Scientist: What surface does this antibody Fv cover on its target, a bacterial DNA methyltransferase?

Target: MPSRDELMTRLAEVRDPEINMSIVELGLVYDIQAEENGDVLVTMTLTSPGCPLGPVIRGEAYAKLKEFPQVKDVDVQIVWNPPWDPRTMASEDVRMALGIW

Starting design: VH: QVQLVQSGAEVKKPGASVKVSCRASGYSISFAEFSWVRQAPGQGLEWMGWIIPASSALDYSQKLQGRVTMTTDTSTNTVYMELRTLQSDDTAVYYCARGGEDDEGESFDYGMAVWGQGTTVTVSS VL: DVVMTQSPLSLPVTLGQPASISCRSSQSLRRFNLYDNLNWFQQGPGQSPRRLIYKVSNRDSGVPDRFSGSGSGTDFTLKISRVEAEDVGVYYCMQEIRMKYTFGGGTKVEIK

Computed backbone of the complex, before any changes:
């Protein structure tokens, strides 16, 4: 199985299509769990409740993690709690780019 | 109001292909998840696969892998399902269904919230 | 593969009486699923399926409050508190797990 860091690096290639920034750098990915049987669970959120882009981001995350031959199944769950707070969750570079300090 | 309107009934011979269309109105297909579901006469519902038009992501049921292709045309707001190498047990009503929208719950709604009227495909020699 | 088993397969009911339909999953996915994504559909004679309940217990808009859903893990229930003539049809549960969908075999509700 790929390591958590390897999974996160691949998942970082998924971008929020409105902001055009990595979902990992935005702090939208709350957790990744990988099982020995090849199952991967991603727990993540969106930049706002009611965002219509949930299916797109979910589908892209699914496709990216499936690129690993050891990954058999992927479950991407979008949750609203805790709510996304970029001041505490986004990378320093993203906060600077969005002008939130 | 979102509606899904499917193409008309088809009669095919074994070995042929069928391509069913599903046109959405009142909503852009780009960001939604669409599934195809079929129902043989007197039988239950069978999921065939999903496609998300704005991403390159799709998945097919293992049973149909290799025979089914799902595509989209965002310019006509239409999703398609093509089933090849038809056999008599492919006789069924074929439905398209759109995934749910975000709600006020604790997680996203992924269910099949909106359904097309169905397309009857009959395979007979 | 996940198998969804419904019981009973056929449910004759008396108008005005309660009805209960069970749906059981072959796998418990609570360890891997933060929320159960179990849905219920109604298909009247000659009609397309219509969603009644999503995420176990949430009624869709326009669904009468006599319909309710409950359960968790592997065992789920749809209840109709007072059956009406319009409730005739086949009811299906459906589970979404790991971005795949599986329907139960259906329960036919009819007035006796």

Colleague: A helix, the strands beside it and nearby loops. All structures and outcomes here are computed, with no experimental check. Numbering runs sequentially along each chain, and residues without a heavy-chain or light-chain label are the target's.

Scientist: The first mutant puts arginine in place of light-chain Leu34, which touches Thr43 and Gln77, and asparagine in place of light-chain Arg98, which pairs with Asp39 and Asp73. Would that strengthen the grip?

Colleague: Yes, predicted binding strengthens, making this the current lead. The arginine forms a salt bridge with Asp75, which also hydrogen-bonds to the asparagine's backbone. Light-chain Tyr35 gains a backbone hydrogen bond to Gln77. Positive charge may be better placed now, though neither swap is tested alone.

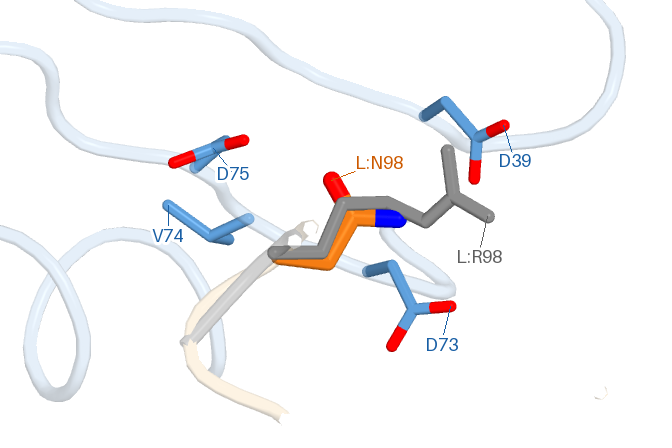
Asparagine in place of light-chain Arg98 near Asp39, Asp73 and Asp75, with the old side chain gray, the new orange and the target blue. Dashes in these pictures mark polar contacts in a single prediction; the description keeps to bonds found in a majority of the models.

Scientist: Heavy-chain Glu101 has no steady contact, while heavy-chain Glu106 bonds backbone to backbone with Trp80. Do aspartate and methionine, respectively, make association less stable?

Colleague: Yes, it is predicted to be less stable. The aspartate finds no partner and the methionine only grazes Pro49. Backbone bonds to Trp80 and Ile78 vanish, suggesting the loop sits less well along that strand.

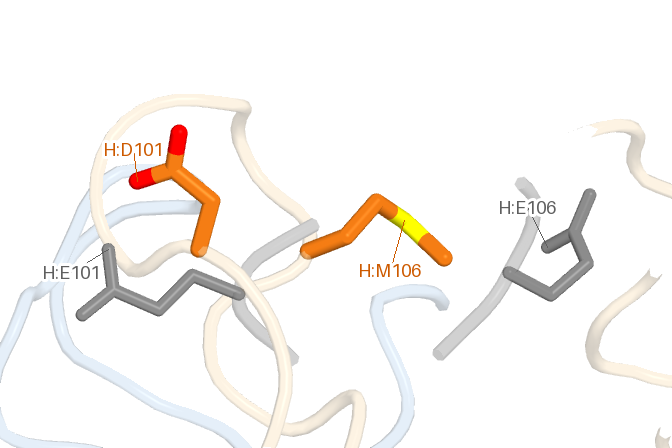
Aspartate and methionine in place of heavy-chain Glu101 and Glu106, overlaid on the old binder.

Scientist: What is your verdict on leucine in place of heavy-chain Asp102, which brushes Trp80, with lysine in place of light-chain Glu96, which pairs with Arg58?

Colleague: A large predicted hindrance. The leucine reaches Ile78, but the binder shifts, and the lysine faces Arg58. Trading attraction for repulsion probably contributes.

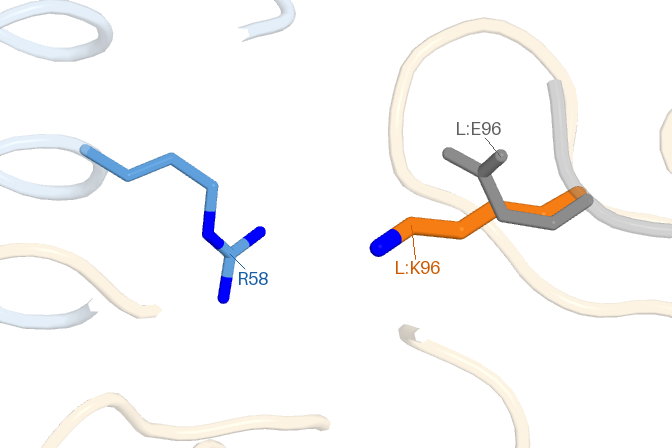
Lysine in place of light-chain Glu96 beside Arg58, overlaid on the old binder.

Scientist: Would the grip tighten with tyrosine in place of heavy-chain Phe31, which rests on Leu53 and Val56, and glycine in place of heavy-chain Glu106, Trp80's backbone partner?

Colleague: No, the modelled grip weakens. The tyrosine keeps both contacts, but backbone bonds to Trp80 and Ile78 disappear. Glycine's flexibility may loosen the loop.

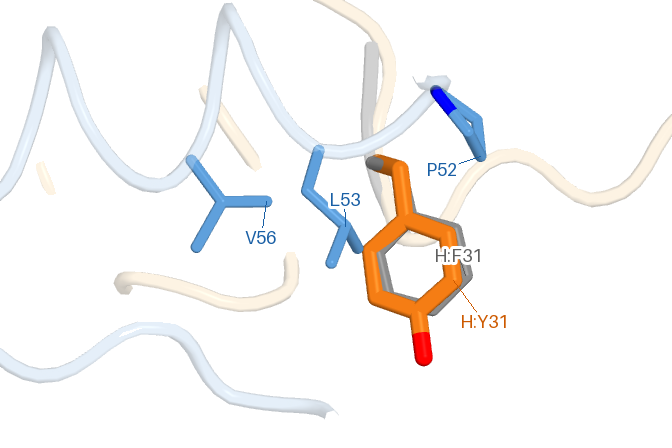
Tyrosine in place of heavy-chain Phe31 near Pro52, Leu53 and Val56.

Scientist: Heavy-chain Asp103 lies against Pro49, and heavy-chain Ser107 against Val79. Do glycine and aspartate, respectively, destabilize the complex?

Colleague: Yes, greatly, in the prediction. The glycine only skims the target, the aspartate leaves Val79, and those backbone bonds go again. Added flexibility, or charge beside a hydrophobic valine, could be responsible.

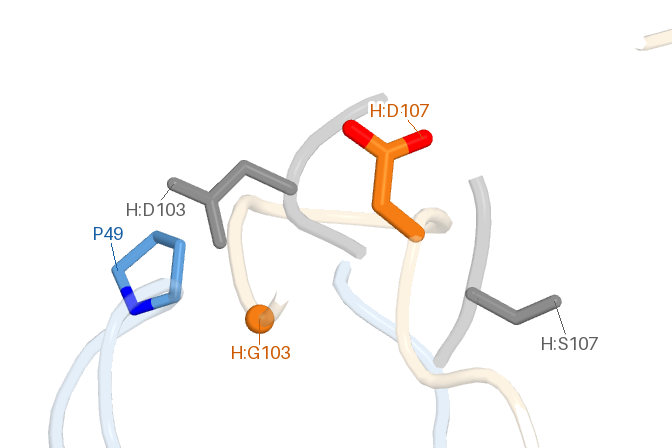
Glycine and aspartate in place of heavy-chain Asp103 and Ser107 near Pro49, overlaid on the old binder.

Scientist: Light-chain Asn33 grazes Gln77, and light-chain Ile97 grazes Asp75. Are histidine and alanine, respectively, a help or a hindrance?

Colleague: A predicted hindrance. The histidine hydrogen-bonds to Asp75, but the alanine makes no steady contact and light-chain Tyr35 loses its bond to Gln77. The gain apparently fails to cover the losses.

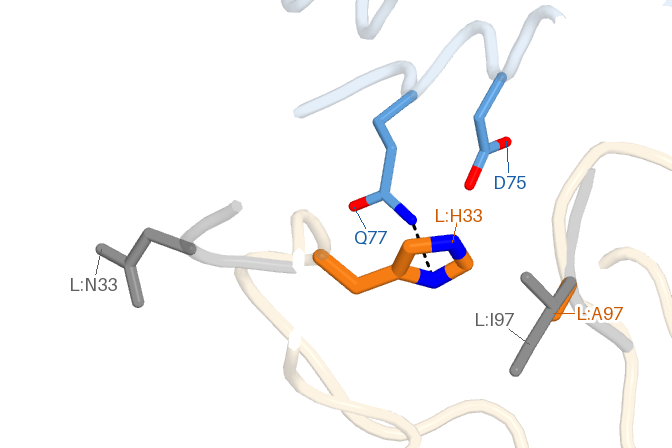
Histidine and alanine in place of light-chain Asn33 and Ile97 near Asp75 and Gln77, overlaid on the old binder.

Scientist: Heavy-chain Phe108 nestles among Leu46, Gly54, Pro55, Ile78 and Trp80. Would leucine there, with isoleucine in place of the unengaged heavy-chain Glu101, strengthen binding?

Colleague: No, predicted binding is far weaker. The isoleucine just brushes Pro55, while the leucine keeps only Gly54 and Ile78 and loses the backbone bond to the latter. It probably underfills this hydrophobic patch.

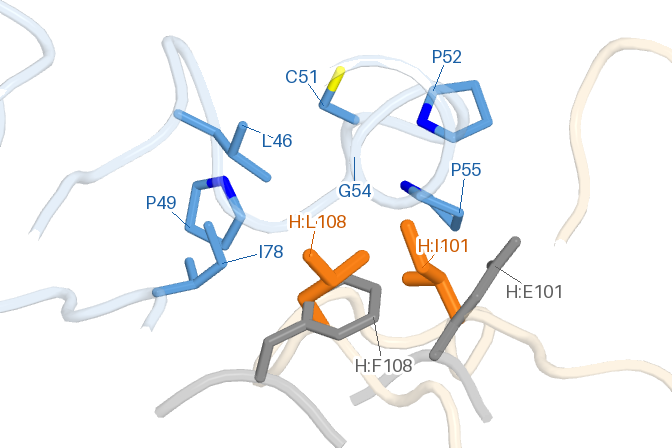
Leucine and isoleucine in place of heavy-chain Phe108 and Glu101 near Leu46, Pro55 and Ile78.

Scientist: Is association less stable with isoleucine in place of that same phenylalanine, and glycine in place of light-chain Arg31, which pairs with Glu35?

Colleague: Yes, computed stability falls. The isoleucine touches only Ile78, again suggesting that a broad ring fits better. The glycine also gives up the salt bridge, so the cost may be shared.

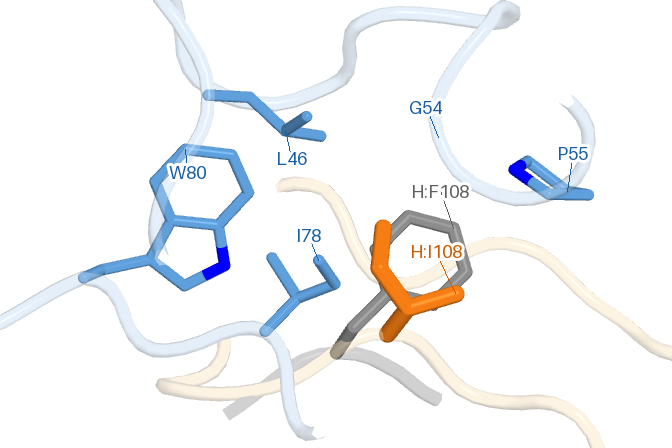
Isoleucine in place of heavy-chain Phe108 near Leu46, Pro55, Ile78 and Trp80.

Scientist: How do you judge proline in place of heavy-chain Ala32, which skims Pro55, with glutamate in place of light-chain Met99, which lies against Arg58 and Tyr62?

Colleague: A major predicted hindrance. No reliable binding arrangement emerges, so contacts cannot explain it. Proline might distort its loop, or glutamate might poorly replace methionine's nonpolar packing.

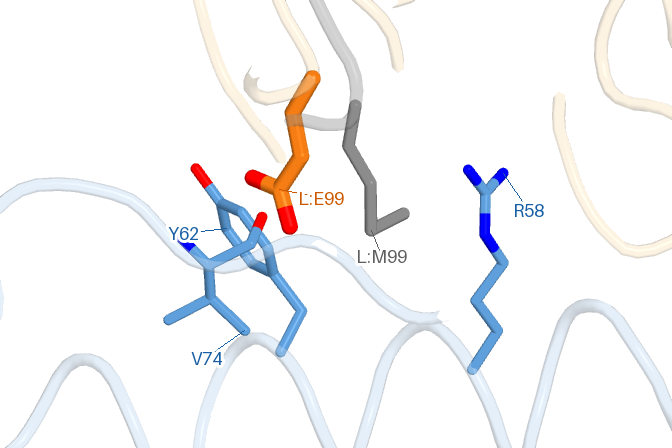
Glutamate in place of light-chain Met99 near Arg58, Tyr62 and Val74, laid onto the earlier design's pose.

Scientist: Would methionine in place of heavy-chain Ala57, next to Gly59, and tyrosine in place of light-chain Arg34, Asp75's partner, improve the hold?

Colleague: No, the predicted hold weakens sharply. The methionine adds Ala63, but the tyrosine only grazes Val79, and light-chain Tyr35 loses Gln77 and Val79. Removing the salt bridge plausibly unsettles this loop.

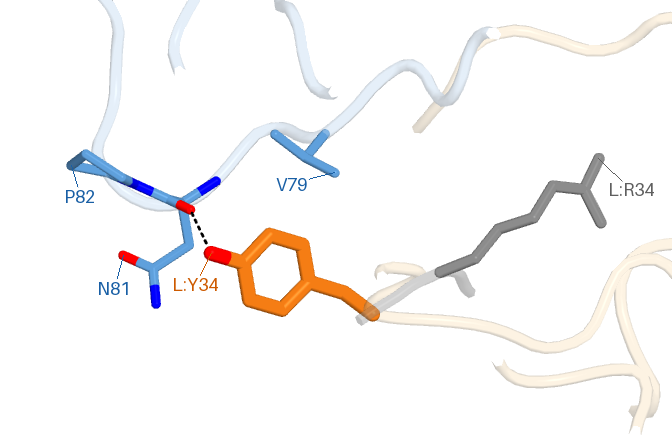
Tyrosine in place of light-chain Arg34 near Val79, Asn81 and Pro82, overlaid on the old binder.

Scientist: Does stability drop with leucine in place of light-chain Glu96, Arg58's partner, and alanine in place of light-chain Asn98, which contacts Asp73 and Asp75?

Colleague: Yes, modelled stability drops. The alanine preserves both contacts, but leucine cannot pair with Arg58, making that swap the likelier cause.

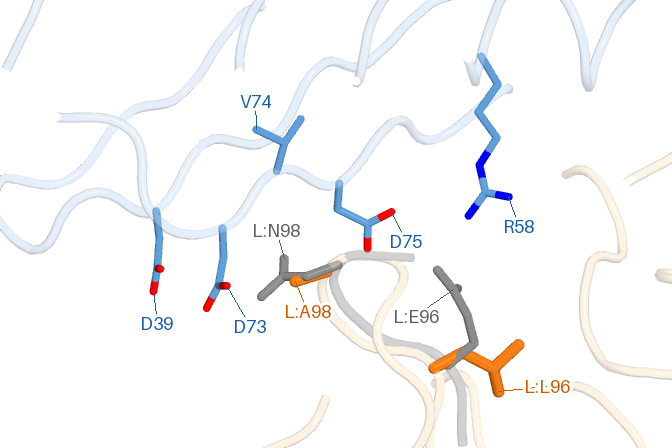
Leucine and alanine in place of light-chain Glu96 and Asn98 near Arg58, Asp73 and Asp75.

Scientist: Heavy-chain Asp103 touches Pro49, while heavy-chain Tyr110 rests on Arg58 and hydrogen-bonds to Ile78's backbone. Your verdict on serine and phenylalanine, respectively?

Colleague: A predicted help, and this becomes the current lead. The serine makes a backbone hydrogen bond with Trp80. The phenylalanine gives up the bond to Ile78 but packs against Gly54, Pro55, Arg58 and Ile78. Without a hydroxyl, the ring may settle better on this largely nonpolar patch, though either swap could matter.

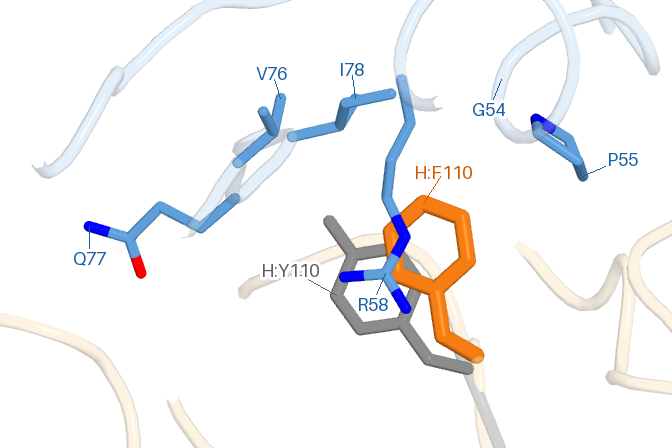
Phenylalanine in place of heavy-chain Tyr110 near Gly54, Pro55, Arg58 and Ile78.

Scientist: Heavy-chain Ser55 touches Gly59 and Glu60, and light-chain Phe32 touches Gln33, Glu35 and Leu41. Would alanine and leucine, respectively, strengthen the grip?

Colleague: Yes, predicted binding strengthens, and both swaps join the current lead. The alanine keeps its neighbors, the leucine retains only Glu35, and heavy-chain Phe31 regains a contact with Val56 that the previous mutant lost. The contacts don't clearly explain the gain.

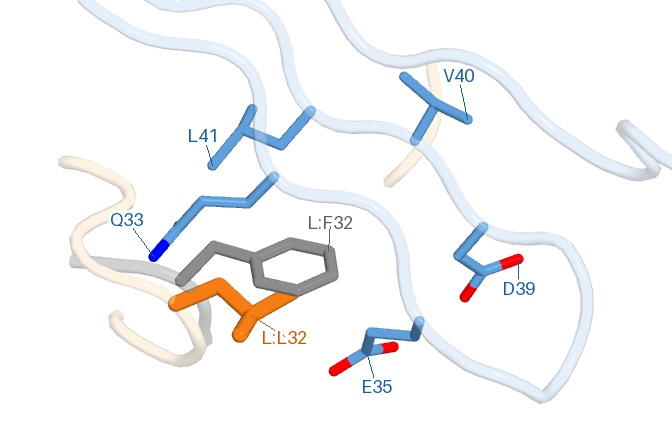
Leucine in place of light-chain Phe32 near Gln33, Glu35 and Leu41.

Scientist: Is the complex less stable with glutamate in place of heavy-chain Ala55, beside Gly59 and Glu60, and arginine in place of light-chain Tyr35, which contacts Gln77 and Val79?

Colleague: Yes, much less stable, as computed. The arginine keeps both contacts, but the glutamate sits close to Glu60, so repulsion is a likely contributor.

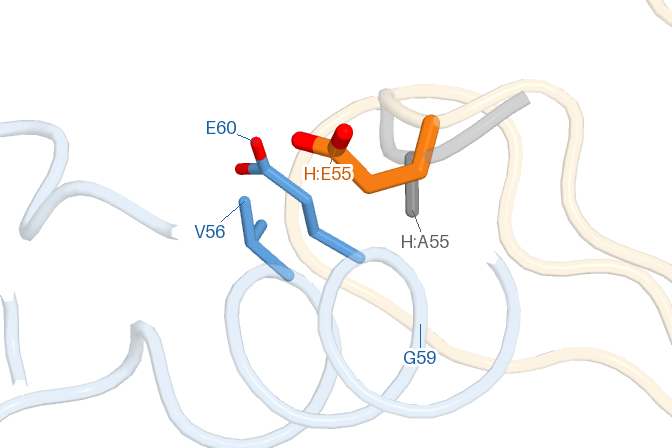
Glutamate in place of heavy-chain Ala55 near Val56, Gly59 and Glu60.

Scientist: What about tryptophan in place of heavy-chain Ile52, which rests on Pro55, with lysine in place of light-chain Glu96, Arg58's partner?

Colleague: A large predicted hindrance. The binder shifts, the tryptophan lands on Arg58, Gly59 and Tyr62, and the lysine has no steady contact. Arg58 loses its salt bridges to both light-chain Glu96 and heavy-chain Glu33. Bulk and charge reversal may both contribute.

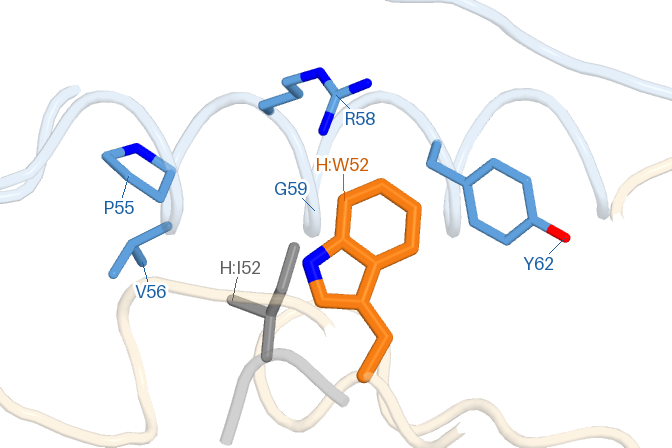
Tryptophan in place of heavy-chain Ile52 near Pro55, Arg58, Gly59 and Tyr62.

Scientist: Which design comes out best overall?

Colleague: The current lead, with heavy-chain Ala55, Ser103 and Phe110 and light-chain Leu32, Arg34 and Asn98. It is predicted to bind far better than the start, with a confidently modelled interface.

Final design: VH: QVQLVQSGAEVKKPGASVKVSCRASGYSISFAEFSWVRQAPGQGLEWMGWIIPAASALDYSQKLQGRVTMTTDTSTNTVYMELRTLQSDDTAVYYCARGGEDSEGESFDFGMAVWGQGTTVTVSS VL: DVVMTQSPLSLPVTLGQPASISCRSSQSLRRLNRYDNLNWFQQGPGQSPRRLIYKVSNRDSGVPDRFSGSGSGTDFTLKISRVEAEDVGVYYCMQEINMKYTFGGGTKVEIK

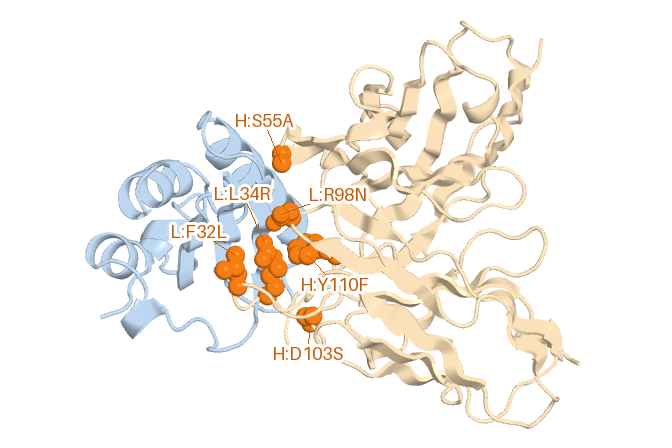
The final complex, with the target pale blue, the binder pale orange and the changed side chains as orange spheres.

Scientist: So what does this target want from a binder?

Colleague: The predictions favor aromatic rings at heavy-chain 108 and 110, covering Gly54, Pro55 and Ile78, and a loop that keeps its backbone bonds to Ile78 and Trp80. They favor acids at heavy-chain 33 and light-chain 96 for Arg58, arginines at light-chain 31 and 34 for Glu35 and Asp75, and small, uncharged side chains at heavy-chain 55 and 57 against the helix.

They disfavor removing the acid at light-chain 96, placing an acid beside Glu60, shrinking heavy-chain Phe108 and putting glycine at heavy-chain 103 or 106. Since the swaps come in pairs, each single-position preference remains an inference.